# Reading a nanobody interface, round by round

The target is an anti-anti-sigma factor from Nocardioidaceae.

Target sequence: MRTPAHVLLHDEAVVTLTEADVAEGTAELRWQLRDLVLSGVRRIVVDVAAIDRLPSTTLAALLSAHRACRARGGGVRIRNPNRATLDLLRHTGLHRVFAVEPAPAATDR

Starting nanobody, numbered sequentially along the chain: QVQLVETGGGLVQPGGSLRLSCTASGFDFEDHIMTWYRQAPGKQRELVAVIMGFVDYTNYTDSVRGRFTISRDNTKNMVYLQMNSLKPEDTAVYYCNVLYDDSWGQGTQVTVSS

This is the structural model for those sequences.
């Protein structure tokens, strides 16, 4: 049957963005993120490894989803940002809002 | 094509106020993050303020926080910068822009001098 760990894993979703996803504007992404939150997801991991330059409209959509998740005790995390994405987050002040993963490995052995 | 026209600059005494305006065209204004930048003589262009379109979010560089207010009117495609308690170090050419866009207007000069 299920265990407590399985219940916790079911409230997280991973959304992987492609250049095509961000090039077409944000309407479908905003609907997808909204549907995830309405379905009970509290934590959304957005993987941006494939994105060279994250558009500002995409960033606004991620913040909207983050606030919806925060209302349920969760949030949006940004996975695999390149340097340009990290600079964008710092430039807008959103580095204080979104958690980023992986963190720089300061103690990597 | 993105077009940006800044107005409202001028000469003002320290402690005074100015309201800058920016008219934007050539893109879907409501969806974009709008910014104000400034460039003082001999310095690099620096971010002053940012405002999102469909999400209620603003942010400011520390040197202007509490003195400047960015706002927008999506029905008129306009961005504003209300500048209060102006200081000589605020002297610069001010530009509005779409975040991460290479298109720049002429800017508007703000000079704060006694």
């Amino acid at each position: 049957m299920r265990t407590p760990a399985h219940v916790l894993l079911h409230d997280e979703a991973v959304v992987t963005l492609t250049e095509a996803d961000v090039a077409e504007g944000t309407a479908e992404l905003r609907w997808q993120l909204r549907d995830l939150v309405l379905s009970g997801v509290r934590r959304i991991v957005v993987d941006v490894a494939a994105i060279d330059r994250l558009p500002s409209t995409t960033l606004a959509a991620l913040l909207s989803a983050h606030r919806a998740c925060r209302a349920r005790g969760g949030g949006v995390r940004i996975r695999n940002p390149n340097r340009a994405t990290l600079d964008l987050l710092r430039h807008t002040g959103l580095h204080r809002v979104f958690a980023v993963e992986p963190a720089p490995a300061a103690t990597d052995r | 094509q993105v077009q940006l026209v800044e107005t409202g600059g001028g000469l003002v005494q320290p402690g005074g106020s100015l309201r800058l305006s920016c008219t934007a065209s050539g893109f879907d204004f409501e969806d974009h993050i709008m910014t104000w930048y400034r460039q003082a003589p001999g310095k690099q262009r620096e971010l002053v303020a940012v405002i999102m379109g469909f999400v209620d979010y603003t942010n400011y560089t520390d040197s202007v926080r509490g003195r400047f207010t960015i706002s927008r009117d999506n029905t008129k495609n306009m961005v504003y910068l209300q500048m209060n308690s102006l200081k000589p170090e605020d002297t610069a050419v001010y530009y509005c822009n779409v975040l991460y866009d290479d298109s720049w207007g002429q800017g508007t000069q703000v000079t704060v001098s006694s």

All structures and binding effects here are inferred by computation, not observed in experiments.

## Round 1

What happens when the binder changes M to L at position 52, L to Y at 99 and Y to G at 100? In CDR2, M52 touches target A60 and L63. In CDR3, L99 touches target S56 and L88, while Y100 contacts R53 and L88 and hydrogen-bonds to the L88 backbone.

The predicted gain is large, and this design becomes the parent. Y99 takes over that backbone bond and lies against target L88 and H91, L52 meets T92, and G100 makes no steady contact. Binder T35 also gains a hydrogen bond to target H91. The relocated tyrosine may fit better, though the substitutions share the credit.

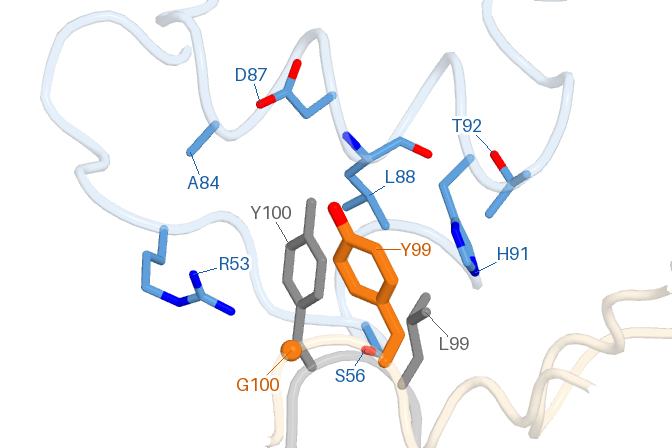
L to Y at 99 and Y to G at 100 near target L88 and H91, with old side chains gray, new ones orange and target residues blue. Here and below, any dashes link polar atoms that lie close in one sampled model; the discussion ignores those that don't recur across predictions.

## Round 2

How does CDR2 take F to E at position 54 and Y to F at 57? F54 grazes target R30 and A60. Y57 rests on target L63, T92 and L94 and hydrogen-bonds to the T92 backbone.

The modelled interaction gets much weaker. E54 forms a salt bridge with target R30, but F57, lacking a hydroxyl, loses the backbone bond, and binder T35 leaves target H91. Either substitution could be responsible.

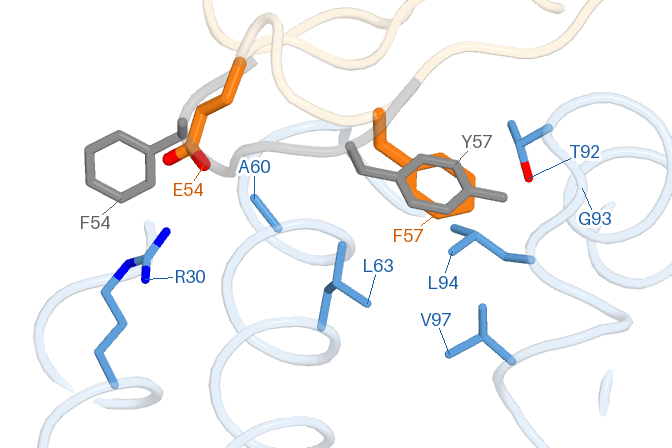
F to E at 54 and Y to F at 57, with target R30, L63 and T92.

## Round 3

What about F to G at position 54, Y to L at 99 and D to S at 102? F54 is marginal, Y99 engages target L88 and H91, and D102 has no steady partner.

This is a far poorer predicted binder. G54 and S102 make no lasting contact, and L99 only brushes the target. Losing the tyrosine's hydrogen bond and packing is a plausible cause.

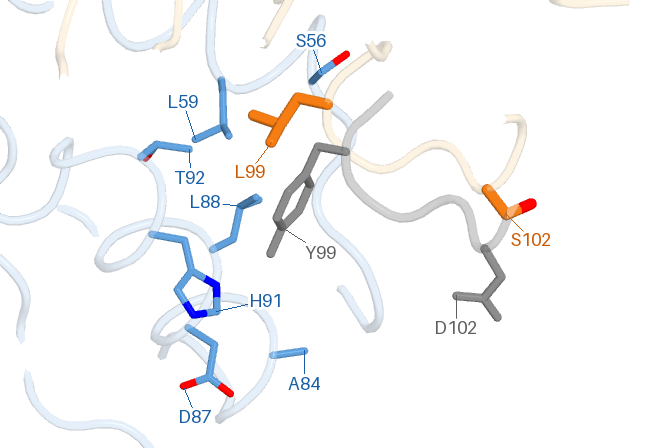
Y to L at 99 and D to S at 102, with target L88, H91 and T92.

## Round 4

What follows from D to H at position 31, V to D at 55 and Y to Q at 57? D31, in CDR1, touches target T57; V55 sits on target A60 and L63; Y57 covers L63, T92 and L94.

A large predicted loss follows. H31 makes only glancing contact, D55 pairs with target R67, and Q57 keeps the T92 bond but leaves L63. Binder D56 loses its backbone bond to R67. Polar side chains probably suit this hydrophobic patch poorly.

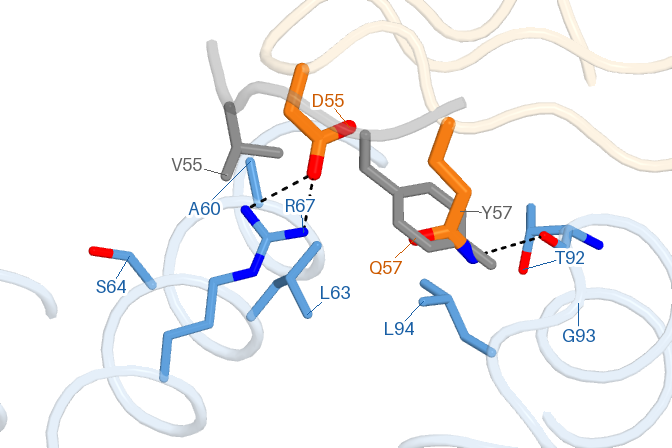
V to D at 55 and Y to Q at 57, with target L63, R67 and L94.

## Round 5

What does F to E at position 54 do alone? The parent's ring only skims target R30 and A60.

By the model, the variant is much less likely to bind. The salt bridge to R30 forms again, but binder T35 loses its bond to target H91 and binder L52 comes off target T92. An exposed charge pair may be worth too little to offset those shifts.

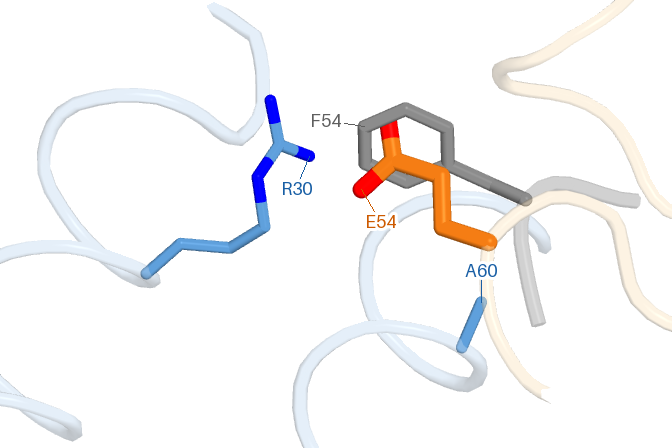
F to E at 54, with target R30 and A60.

## Round 6

How does Y to F at position 99 compare? Y99 presses on target L88 and H91 and hydrogen-bonds to the L88 backbone.

The substitution is predicted to destabilize the complex greatly. F99 touches the same residues but cannot make the bond. Since only the hydroxyl is removed, that group appears to matter a great deal.

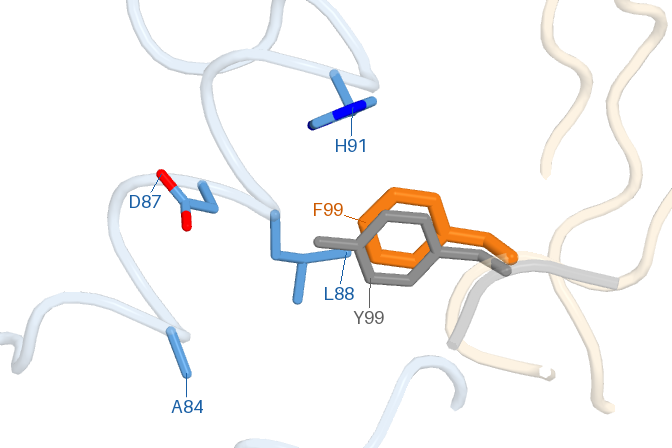
Y to F at 99, with target L88 and H91.

## Round 7

And F to G at position 54 by itself? This removes the ring lying loosely beside target R30 and A60.

The result is a better predicted binder and the new parent. G54 skims the same residues, so contacts do not explain the gain; glycine may let the loop turn more comfortably. The loss in round 3 thus probably came from its other substitutions.

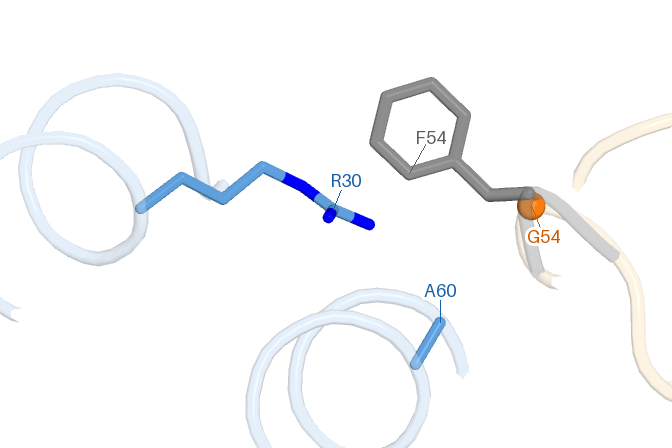
F to G at 54, with target R30 and A60.

## Round 8

What comes of G to N at position 54, V to T at 55 and Y to F at 99? G54 lies near target R30, V55 contacts A60 and L63, and Y99 bonds to the L88 backbone.

The modelled interaction weakens sharply. N54 reaches target T57, T55 keeps only A60, and F99 again lacks the bond. Given round 6, the missing hydroxyl could be explanation enough.

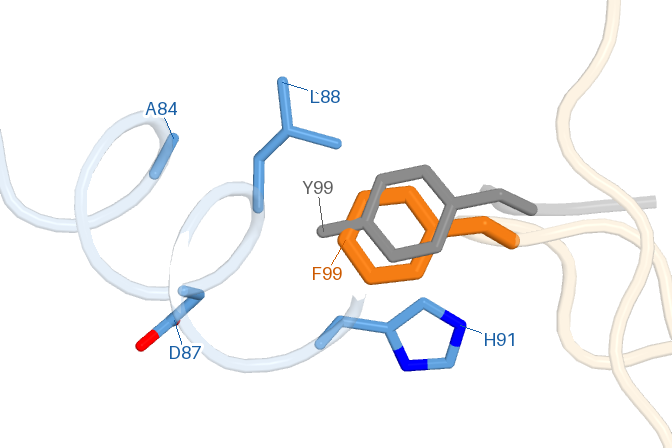
Y to F at 99, with target L88 and H91.

## Round 9

How do L to F at position 52 and N to T at 59 fare? L52 leans on target T92, and N59 hydrogen-bonds to its backbone.

Together they bring a large predicted loss. F52 spreads over target L59, A60, T92 and L94, but binder residue 59 loses its bond and binder V50 leaves T92. Wider hydrophobic contact apparently fails to make up for this.

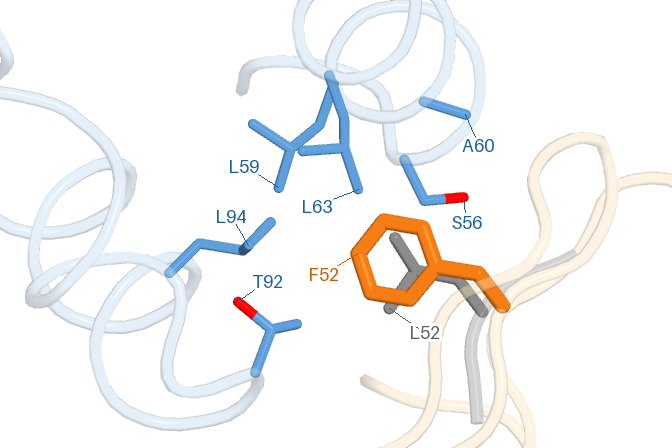
L to F at 52, with target L59, A60, T92 and L94.

## Round 10

What if the binder changes Y to S at position 99? The tyrosine lays its ring against target L88 and H91 and bonds to the L88 backbone.

The design is far less likely to bind, by the model. S99 hardly reaches either residue. Serine has a hydroxyl too, but is presumably too short to deliver it.

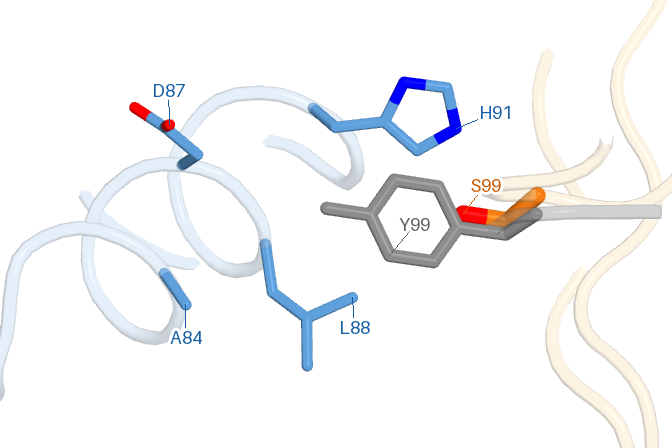
Y to S at 99, with target L88 and H91.

## Round 11

Where do G to K at position 53, D to L at 56 and Y to F at 57 lead? G53 brushes target A60, the D56 backbone bonds to target R67, and Y57 bonds to the T92 backbone.

They yield a much poorer predicted binder. No reliable bound arrangement emerges, so the new contacts are unknown and no single cause can be identified.

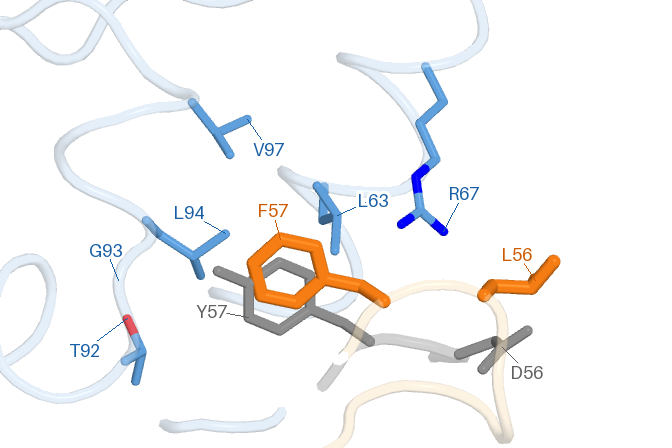
D to L at 56 and Y to F at 57, with target L63, R67 and T92.

## Round 12

What is the effect of D to R at position 56 and Y to R at 57? D56 meets target R67 through its backbone, and Y57 spans target L63, T92 and L94.

The pair is predicted to destabilize the complex severely. R56 scarcely contacts target R67, while R57 bonds to the G93 backbone but sits near target R96. Charge repulsion and the lost aromatic packing probably both contribute.

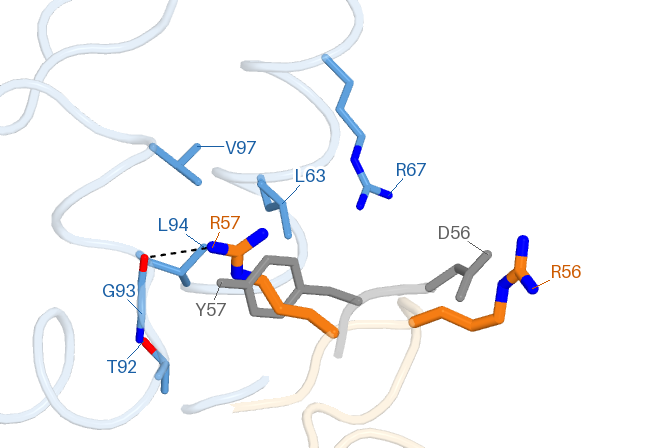
D to R at 56 and Y to R at 57, with target L63, R67 and G93.

## Round 13

What about G to P at position 53 and D to G at 101? G53 just reaches target A60, and D101, in CDR3, has no steady contact.

The modelled interaction gets stronger, and both substitutions pass into the parent. P53 rests on target S56 and framework Y37 gains contact with target H91, although binder D31 loses a backbone bond to S56. Proline may steady CDR2. G101 has no steady partner, but its share cannot be separated.

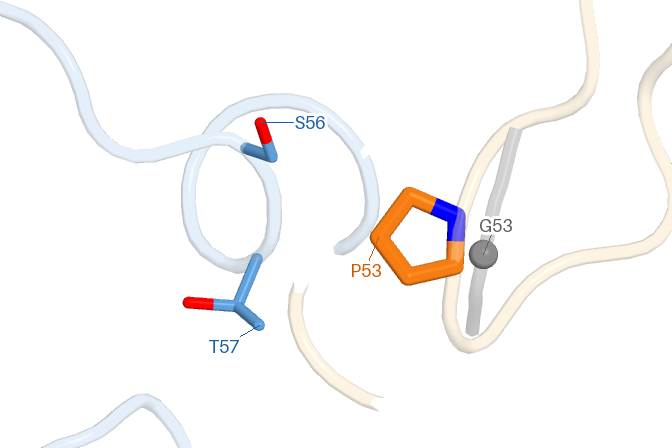
G to P at 53, with target S56 and T57.

## Round 14

Does D to E at position 31 make a difference? D31 lies against target T57.

Predicted binding is essentially unchanged, and the parent stays. E31 keeps the same contact and charge, suggesting room here for a longer acidic side chain.

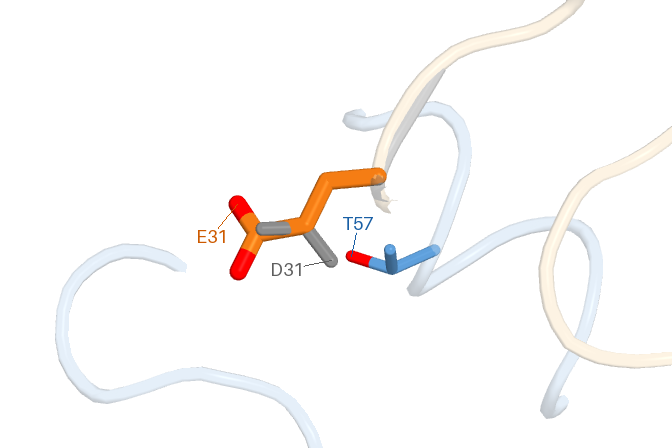
D to E at 31, with target T57.

## Round 15

What happens with L to Y at position 52, V to L at 55 and Y to H at 99? L52 touches target T92, V55 touches A60 and L63, and Y99 engages L88 and H91.

The predicted loss is large. The model cannot place this binder with confidence. Larger CDR2 residues might crowd the interface and histidine might miss the L88 bond, but these are guesses.

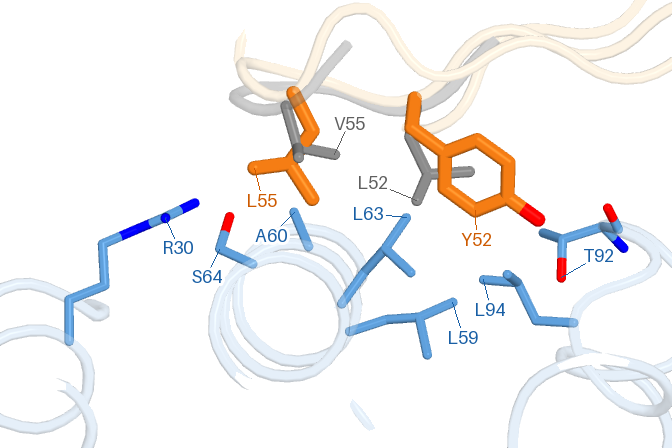
L to Y at 52 and V to L at 55, overlaid on the parent's pose near target A60, L63 and T92.

## Round 16

How about V to A at position 55, D to L at 56 and Y to R at 99? These residues meet target A60 and L63, R67, and L88 and H91, respectively.

By the model, binding becomes far less likely. The placement is too uncertain to read contacts from, though every earlier replacement of Y99 also came with a predicted loss.

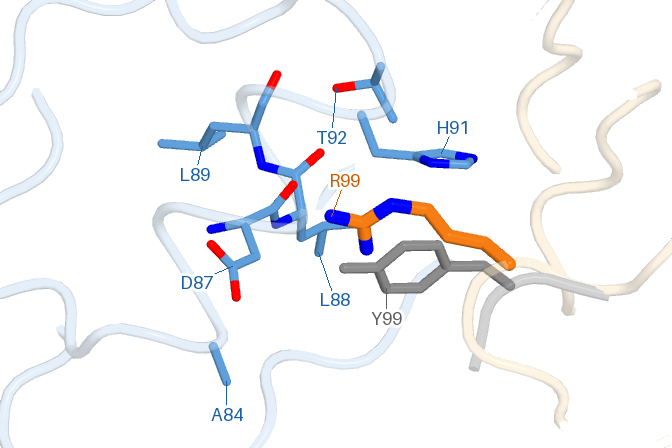
Y to R at 99, overlaid on the parent's pose near target L88 and H91.

## Round 17

What does P to T at position 53 do? The proline ring sits against target S56.

It gives a poorer predicted binder. T53 has no steady contact and binder L52 leaves target T92, although binder D31 regains its bond to S56. This supports a role for proline's packing or rigidity.

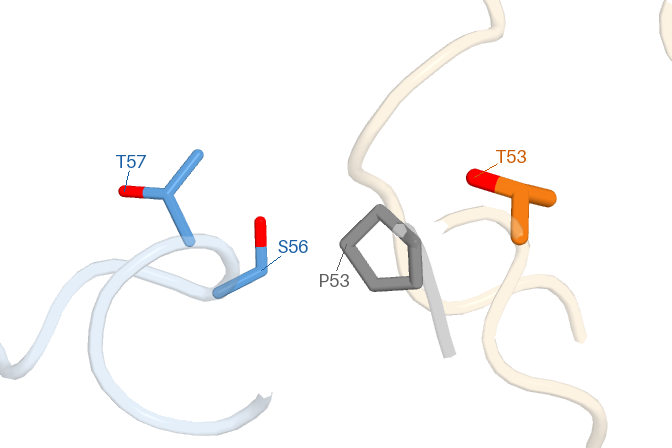
P to T at 53, with target S56 and T57.

## Round 18

What results from L to I at position 52 and P to L at 53? L52 contacts target T92, and P53 contacts target S56.

The modelled interaction is much weaker. I52 still reaches T92, but L53 finds no lasting partner. Hydrophobicity alone seems not to replace proline, though isoleucine's branching may also cost something.

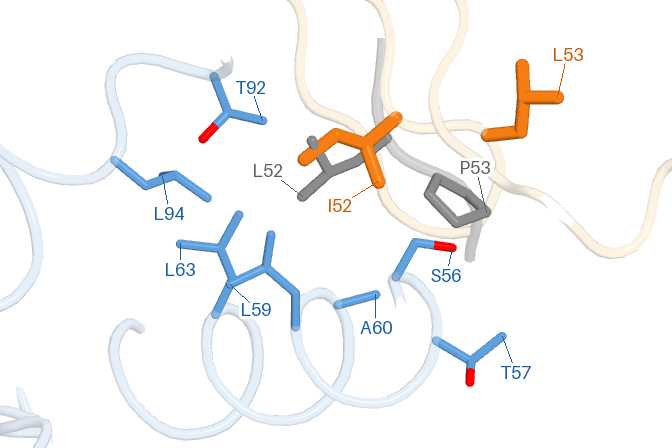
L to I at 52 and P to L at 53, with target S56 and T92.

## What this target wants

The best design comes from round 13 and is a far better predicted binder than the start, with a confidently modelled interface. It carries L52, P53, G54, Y99, G100 and G101.

Final sequence: QVQLVETGGGLVQPGGSLRLSCTASGFDFEDHIMTWYRQAPGKQRELVAVILPGVDYTNYTDSVRGRFTISRDNTKNMVYLQMNSLKPEDTAVYYCNVYGGDSWGQGTQVTVSS

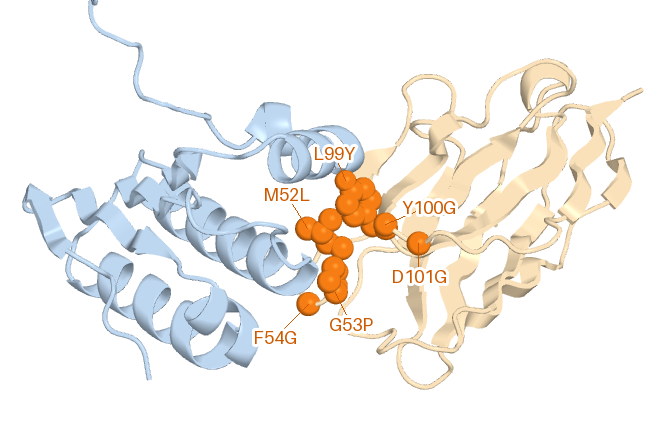
The final complex, with the target pale blue, the binder pale orange and side chains that differ from the start as orange spheres.

The predictions favor tyrosine at binder position 99, with its ring against target L88 and H91 and its hydroxyl reaching the L88 backbone. Binder T35, Y37 and L47 also gather around H91. At target T92, they favor keeping backbone hydrogen bonds from binder Y57 and N59 and packing from V50 and L52. Y57 and V55 cover the hydrophobic patch around target L63, while the D56 backbone bonds to target R67. Much of this CDR2 evidence comes from combined substitutions.

For the CDR2 turn, the predictions favor proline at 53, against target S56, and glycine at 54, whose backbone bonds to target R30 in the final model. Position 31 accepts either acidic residue. They disfavor trading packing or backbone bonds for salt bridges, placing positive charge near target R67 and R96, and replacing either interface tyrosine.